The target was the flagellar protein FlgN from Gemmatimonadetes.

Target sequence: MNIQIPVSAGELIDRITILRLKQARIRDRGKLANVTSELERLDEICERTIGPLEEAPLRVTARLRELEAVNRGIWDVEDKLRALERARDFGTRFIEAARQVYRLNDERHRLKRALSEDYGSAMLEEKSHASADTELDPA

Starting minibinder sequence: MLEEGLRAFLDALLDHPSDDPGEVPYAKAVVEAMEPLVDAGDDPSEEEVERFLAALRRFLEYRRR

Here is the predicted structure of the unmutated complex.
């Protein structure tokens, strides 16, 4: 049983895009099974709270695609950093790759914020109703 | 010592994703402090090394909060 804690839509969607990326790239069957199981859980939460992402408005799906691309970029740049570190190459290529990581993370946070704002009223209203409906004795 | 700092920065970057956008300016400051060190090659000034280590310390300290 997983503990359920409210999160923003942007955080939920970001986690889903990261798990989708892992699912596409991980070859270890044990790790892949764990990723798949967690992705199924998050997809269920997503559908129950903000609706299926496949049916989201075009504004949301465009931001989703951008976030997917940013997370792919981060993955690729981090692989480059690992290769440069193994080669002990801490020169210009290392600096540029490190710069890309913080630039891509800045964009990732902007996209997460935008997605959370797209769903903010729906998430806040459900959280308030759930609290009011479940404000019973926790015993 | 300098290489240890670069690896510490790399380890922090690879311990990703950070969910705190407030971290970005600190990571940027580390990268900017690294540029003169690369330009200096094997002979960076004490000031250049100190600026890098100070930026790195602030970044790592921010991460622990």
């Amino acid at each position: 049983m997983n503990i359920q804690i409210p999160v923003s839509a942007g955080e939920l969607i970001d986690r889903i895009t990261i798990l989708r990326l892992k699912q596409a790239r991980i070859r270890d069957r044990g790790k892949l099974a764990n990723v798949t199981s967690e992705l199924e859980r998050l997809d269920e939460i997503c559908e129950r709270t903000i609706g299926p992402l496949e049916e989201a408005p075009l504004r949301v799906t465009a931001r989703l695609r951008e976030l997917e691309a940013v997370n792919r970029g981060i993955w690729d740049v981090e692989d480059k950093l690992r290769a440069l570190e193994r080669a002990r190459d801490f020169g210009t290529r290392f600096i540029e790759a490190a710069r890309q990581v913080y630039r891509l993370n800045d964009e990732r946070h902007r996209l997460k914020r935008a997605l959370s704002e797209d769903y903010g009223s729906a998430m806040l209203e459900e959280k308030s109703h759930a609290s009011a409906d479940t404000e019973l004795d926790p015993a | 010592m300098l290489e240890e700092g670069l690896r510490a920065f790399l380890d922090a970057l690879l311990d990703h994703p950070s969910d705190d956008p407030g971290e970005v300016p600190y990571a940027k400051a580390v990268v900017e402090a690294m540029e003169p060190l690369v330009d200096a090659g094997d002979d960076p000034s004490e000031e250049e090394v100190e600026r890098f280590l100070a930026a790195l310390r602030r970044f790592l300290e921010y991460r622990r909060r």

Every structure and binding effect described here was computed, and none was measured.

## Variant 1: H16L/M34I/E35R

In the starting binder, loop residue H16 had no steady partner. On helix 2, M34 lay against target F94 and I95, while E35 touched I95 and formed a salt bridge with target R99. Introducing H16L/M34I/E35R severely compromised the predicted affinity. No reliable bound pose emerged, and the starting design remained the current lead. Placing an arginine opposite R99 could have turned attraction into repulsion, but the three substitutions could not be judged separately.

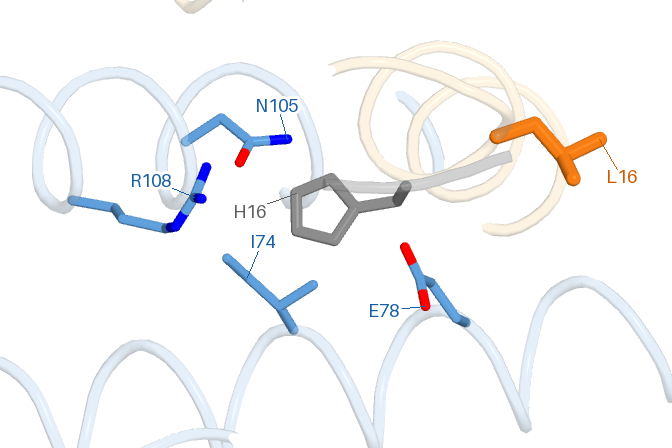
H16L laid onto the earlier design's pose near target I74, E78, N105 and R108, with the old side chain gray, the new one orange and target residues blue. In every panel, a dashed line is a polar contact in that particular model; some don't hold up in repeat predictions, and the text doesn't count them.

## Variant 2: L14R

Binder L14, on helix 1, rested against target E78 and R82. L14R left the modelled hold on the target far looser than the current lead's, with no convincing placement of the binder. Charged neighbours do not necessarily call for a charged partner: leucine probably used the nonpolar stems of those side chains, whereas arginine brought extra length and a positive charge toward R82.

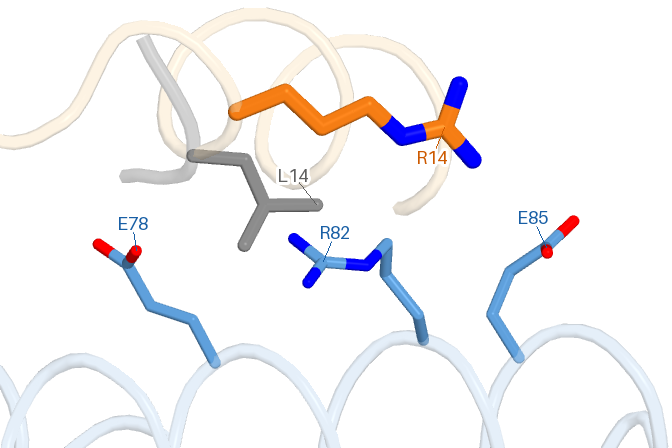
L14R with target E78, R82 and E85.

## Variant 3: D20H

D20, in the binder's loop, only grazed target H109. The computed verdict on D20H was an improved binder, and it became the current lead.

Histidine also just brushed H109, so its own contacts did not explain the gain. Elsewhere, binder L13 reached target V101 and binder A27 met target Y102. Binder S18 and D19 lost their polar links to target R108, while D19 escaped the like charge of target D14. Removing an acid may have let the loop resettle and the helices pack more closely.

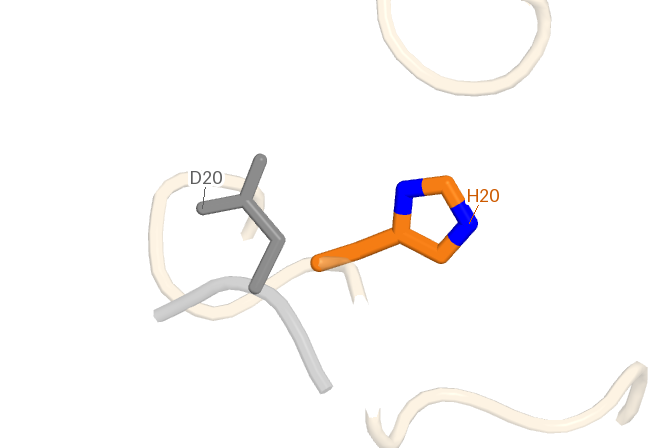
D20H, with no target residue near enough to be drawn.

## Variant 4: R7E/L10Y/P21S

Binder R7 lay along target E85 and F90, pairing with the glutamate despite the nearby positive charge of target R88. Binder L10 sat among target L81, E85 and F94, and the loop's P21 touched target H109. Under R7E/L10Y/P21S, predicted binding was much worse, and the complex could not be modelled with confidence. An acid facing E85 and a bulky tyrosine in the leucine's place were both plausible causes.

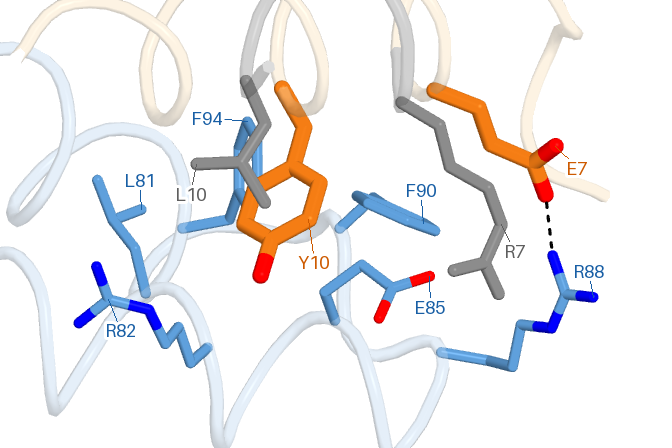
L10Y and R7E with target L81, R82, E85, R88, F90 and F94.

## Variant 5: E3R/L6S/E35N

Early in helix 1, binder E3 and L6 both touched target F90, and E3 formed a salt bridge with target R88. Binder E35 still met target I95 and R99. Given E3R/L6S/E35N, the variant was expected to fall far short of the current lead. It had no dependable pose, perhaps because it gave up two salt bridges and some cover for an aromatic ring all at once.

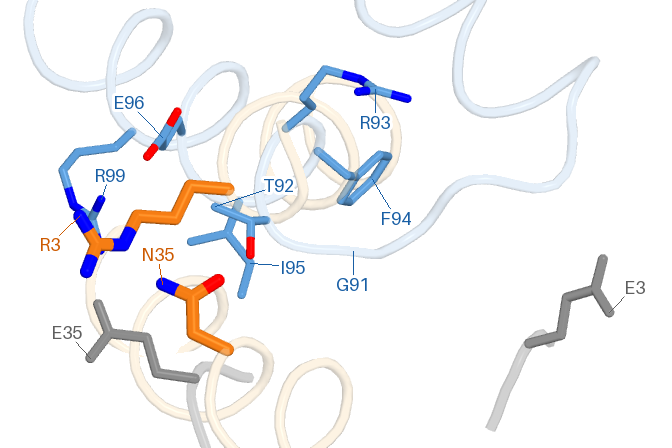
E3R and E35N laid onto the earlier design's pose, with target residues including G91, F94, I95 and R99.

## Variant 6: E3W

Here binder E3, with its salt bridge to target R88 and its contact with F90, was changed alone. With E3W introduced, the computed affinity dropped sharply, and no trustworthy pose was found. Tryptophan can stack with both arginine and phenylalanine, but the result suggested that this site favoured the charge pair, or had no room for so large a ring.

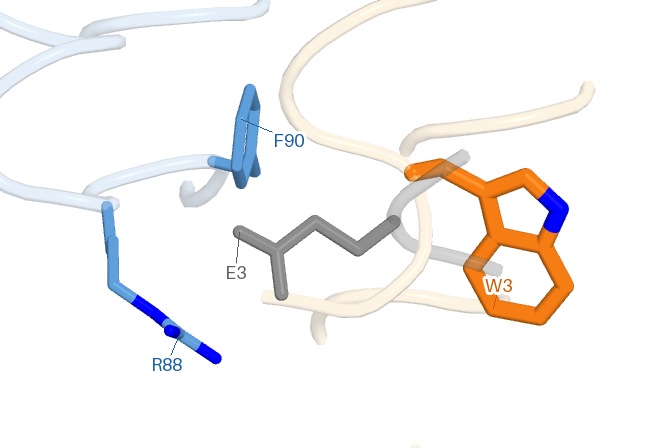
E3W laid onto the earlier design's pose beside target R88 and F90.

## Variant 7: S18W

In the current lead, loop residue S18 made only glancing contact with target R108, H109 and K112. S18W tightened the predicted hold on the target and was carried forward alongside D20H.

The indole lay against target V101, Y102 and N105, a surface that serine had not reached, and this probably helped in that background. Helix 1 also adjusted. Binder F9 gained target F94 and A98, and binder L13 gained target L81, although binder E3 and R7 each lost some packing.

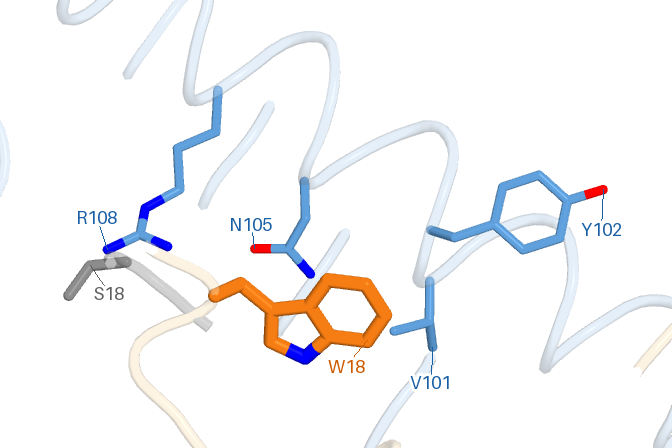
S18W, with the old binder laid onto the new pose, near target V101, Y102, N105 and R108.

## Variant 8: L6K/W18S/K28D

Binder L6 touched target F90, the new W18 covered target V101, Y102 and N105, and K28 on binder helix 2 leaned on Y102. The predicted verdict on L6K/W18S/K28D was a badly impaired binder, without a well-defined pose. Y102 stood to lose both the indole and the long lysine stem, which may have mattered, though no single substitution could be blamed.

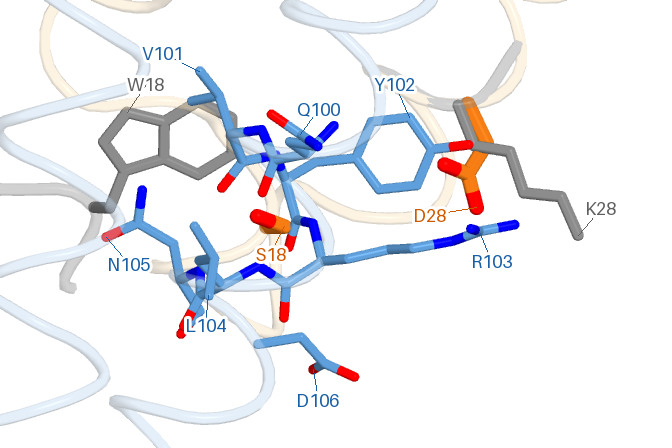
W18S and K28D laid onto the earlier design's pose, with target residues Q100 through D106.

## Variant 9: L6V

Binder L6, resting on target F90, was next replaced on its own. Under L6V, modelled binding was worse than the current lead's. Valine kept F90 and added target F94, but binder F9 lost target F94 and A98, and binder L13 lost target L81. A short side chain that branches beside the backbone suits a helix less well, and it may have altered how helix 1 was seated.

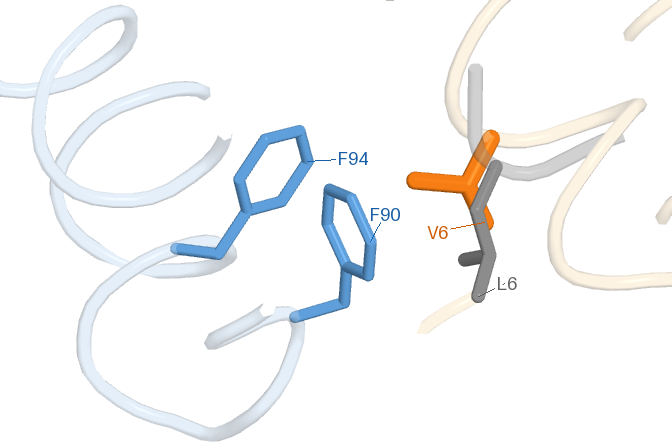
L6V with target F90 and F94.

## Variant 10: E3R/L14F/D19E

Binder E3 paired with target R88, binder L14 lay on target E78 and L81, and the loop's D19 skimmed target H109 and K112. Given E3R/L14F/D19E, the variant was expected to trail the current lead by a wide margin.

The pose shifted. R3 now faced the like charge of R88, F14 added target R82, and E19 stayed peripheral, while binder F9 came away from target F94 and A98. The charge reversal was a likely contributor, though the larger ring could also have displaced the helix.

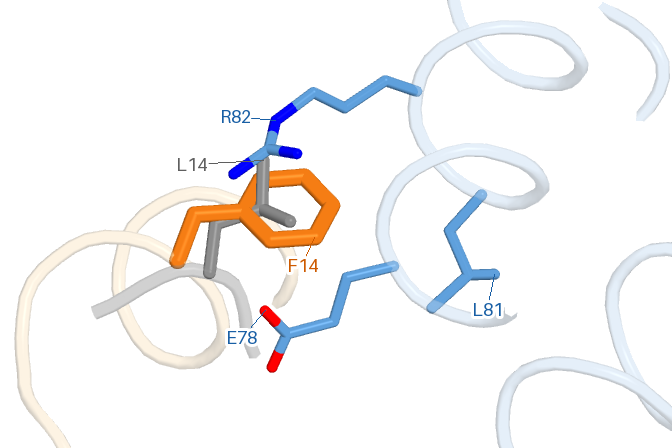
L14F, with the old binder laid onto the new pose, near target E78, L81 and R82.

## Variant 11: L10S/L14V/W18T

Binder L10 and L14 together covered target E78, L81, E85 and F94, while binder W18 lay over target V101, Y102 and N105. Introducing L10S/L14V/W18T greatly weakened the predicted affinity, and the binder could not be placed reliably. Shrinking all three side chains presumably removed too much nonpolar surface from the interface.

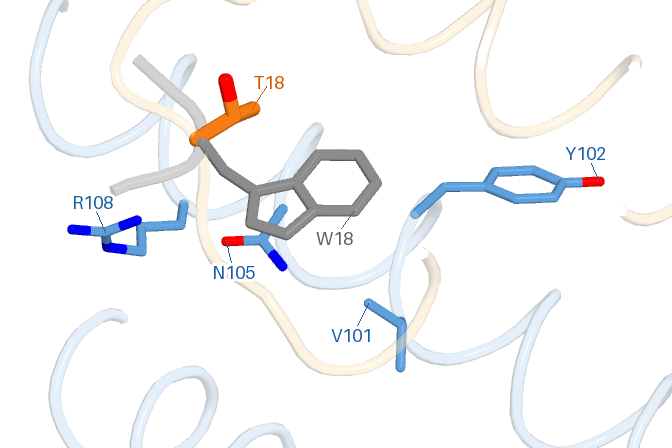
W18T laid onto the earlier design's pose near target V101, Y102, N105 and R108.

## Variant 12: L13E/P21V/V24I

Binder L13 occupied a nonpolar patch formed by target L81, F94, A98 and V101. Binder P21 touched target H109, and V24, on helix 2, met target Y102 and D106. L13E/P21V/V24I left the computed hold much looser.

E13 kept only V101 and came near the like charge of target E78. V21 retained H109, and I24 exchanged Y102 for target N105. A carboxylate is costly to strip of water, so L13E seemed the likeliest cause, although it was not tested alone.

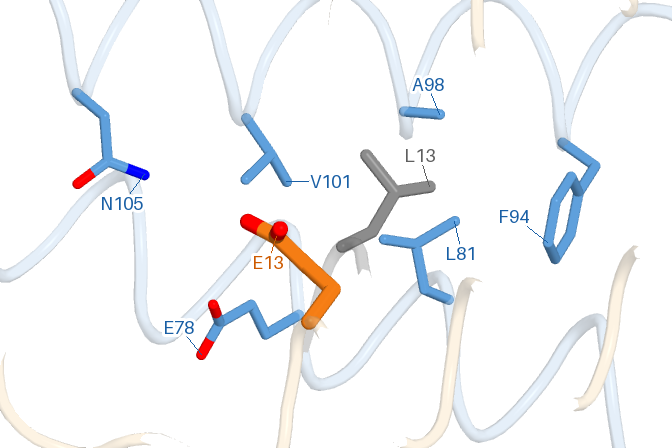
L13E with target E78, L81, F94, A98, V101 and N105.

## Variant 13: G5A/L6K/W18S

G5, in binder helix 1, had no steady target contact. Its neighbour L6 touched target F90, and binder W18 covered target V101, Y102 and N105. The computed verdict on G5A/L6K/W18S was an improved binder. It became the current lead, carrying G5A, L6K and D20H, with serine restored at position 18.

A5 made no steady contact either, K6 still lay on F90, and S18 only brushed target D14, R108 and K112. Binder E3 and R7 regained their packing on target F90 and E85, respectively. Alanine may have steadied the helix, while lysine's stem stood in for leucine. Variant 8 had shared L6K/W18S, so the contrast pointed to help from G5A, harm from K28D, or both.

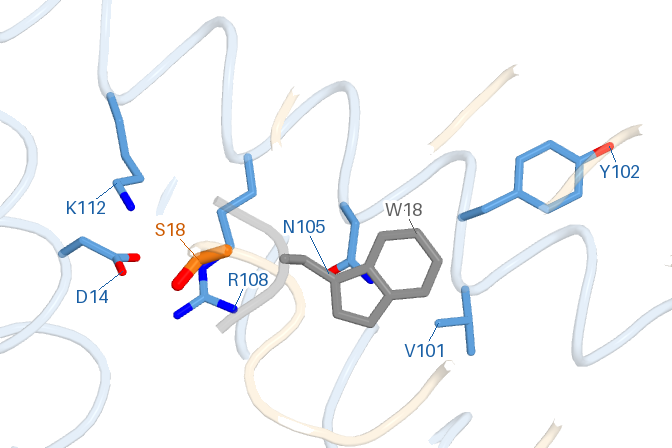
W18S with target D14, V101, Y102, N105, R108 and K112.

## Variant 14: E3D/L10V/V24N

Binder E3 now met target R88 and F90, binder L10 nestled among target L81, R82, E85 and F94, and binder V24 touched target Y102 and D106. Under E3D/L10V/V24N, predicted binding was far worse.

D3 lost the salt bridge and scarcely reached F90, V10 kept only E85 and F94, and N24 had no steady partner. Their shares of the damage were unresolved, but the first two suggested that reach mattered even when charge or hydrophobicity was preserved.

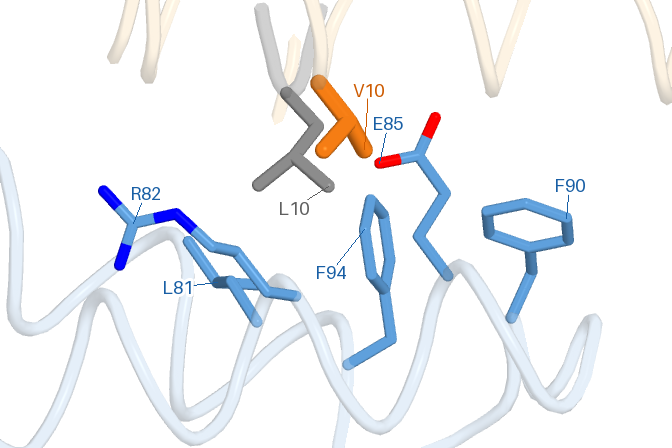
L10V with target L81, R82, E85, F90 and F94.

## Variant 15: K6M/L10H/P17T

Binder K6 lay on target F90, binder L10 filled its site between target L81, R82, E85 and F94, and the loop's P17 touched target N105. Given K6M/L10H/P17T, the variant was expected to bind far less well than the current lead. No credible pose resulted. A polar ring at position 10 may have fitted poorly, and losing proline could have loosened the loop.

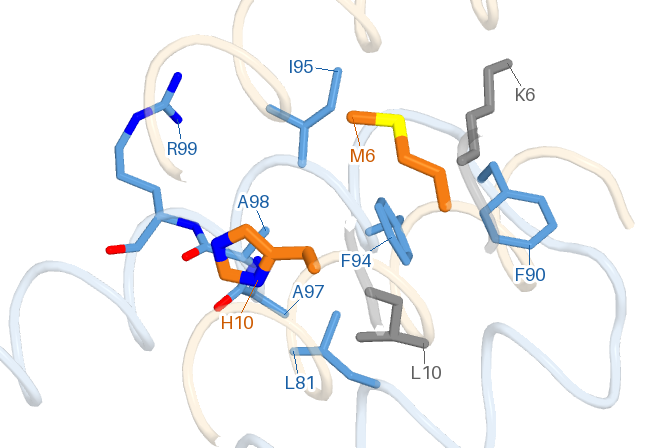
L10H and K6M laid onto the earlier design's pose, with target residues including L81, F90, F94 and A98.

## Variant 16: K6Y/L13F/E35Q

Binder K6 touched target F90, binder L13 met target A98 and V101, and binder E35 lay on target I95 while pairing with R99. Introducing K6Y/L13F/E35Q reduced the modelled affinity.

Y6 kept F90, F13 added target Y102, and Q35 traded the salt bridge for a hydrogen bond. However, binder F9, L14 and A27 lost target F94, V101 and Y102, respectively. The larger rings may have crowded out their neighbours, and the uncharged link to R99 may have been weaker.

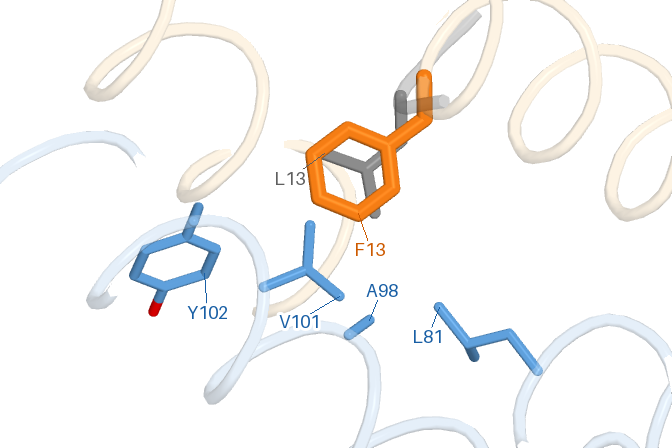
L13F with target L81, A98, V101 and Y102.

## Variant 17: M34I

Binder M34 spanned target F94 and I95 from helix 2. M34I left the predicted hold looser than the current lead's. Isoleucine retained I95 but lost F94, and a new contact between binder L14 and target L81 did not compensate. Methionine's longer, flexible chain probably reached a ring that the branched isoleucine could not.

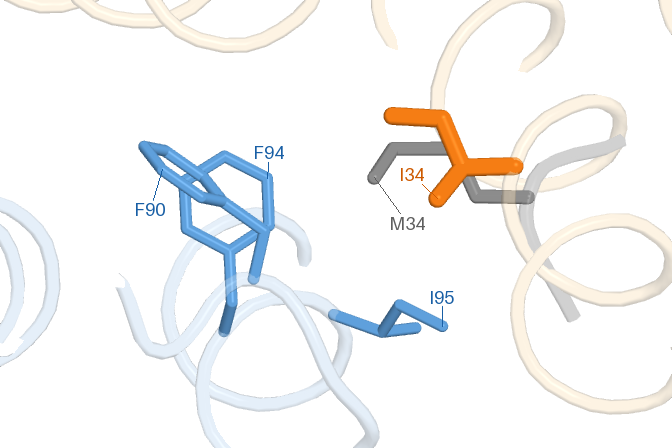
M34I with target F90, F94 and I95.

## Variant 18: L10Q

Binder L10, surrounded by target L81, R82, E85 and F94, had so far been changed only in combination. The computed verdict on L10Q alone was a severely impaired binder, with no settled pose. Glutamine is close to leucine in size, so the likely problem was an amide buried against L81 and F94 without adequate polar partners.

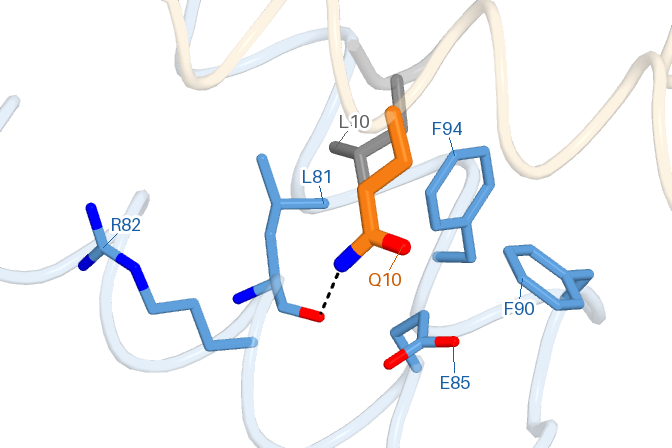
L10Q with target L81, R82, E85, F90 and F94.

## Variant 19: L10R

The same binder leucine, in contact with target L81, R82, E85 and F94, was changed to arginine. Under L10R, predicted binding was worse than the current lead's, though the loss was smaller than with glutamine.

R10 lay along target E85, F90 and F94 and formed a salt bridge with E85, but it gave up L81 and R82. Binder E3 also lost target R88 and F90. Arginine's long stem and new charge pair probably made up for only part of the leucine's fit.

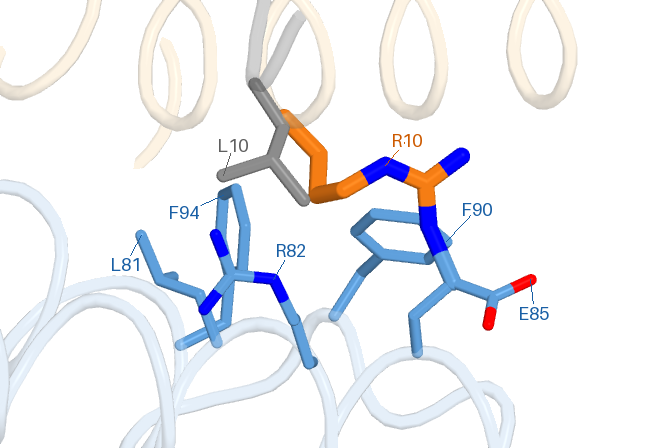
L10R with target L81, R82, E85, F90 and F94.

## The final design

The best design was variant 13, which differed from the start by G5A/L6K/D20H. It had a confidently modelled interface and was predicted to bind far better than the starting binder.

Final sequence: MLEEAKRAFLDALLDHPSDHPGEVPYAKAVVEAMEPLVDAGDDPSEEEVERFLAALRRFLEYRRR

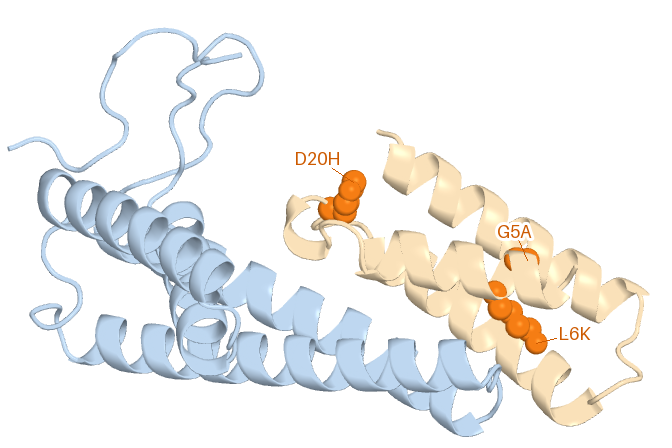
The whole final complex, with the target pale blue, the binder pale orange and the side chains that differ from the start as orange spheres.

## What the target favoured in a binder

The predictions favoured two helices covering the target's nonpolar surface at L81, F90, F94, I95, A98, V101 and Y102. On binder helix 1, leucine was preferred at positions 10 and 14, and probably at 13, which was changed only in combination. Binder position 6 accommodated leucine or, alongside A5, lysine against target F90. On helix 2, methionine was preferred to isoleucine at 34, while binder V24, A27, K28 and V31 gathered around target Y102.

Around that core, the favoured designs kept salt bridges from binder E3, R7 and E35 to target R88, E85 and R99, respectively, with the most direct evidence for glutamate at position 3. In the loop, histidine was preferred to aspartate at 20 despite little direct contact, and tryptophan at 18 helped in one background but was dispensable in another.

The predictions argued against putting polar or charged residues in place of the core leucines, reversing the paired charges, and shortening side chains that needed their reach. Added aromatic bulk on helix 1 also appeared only in variants predicted to bind worse.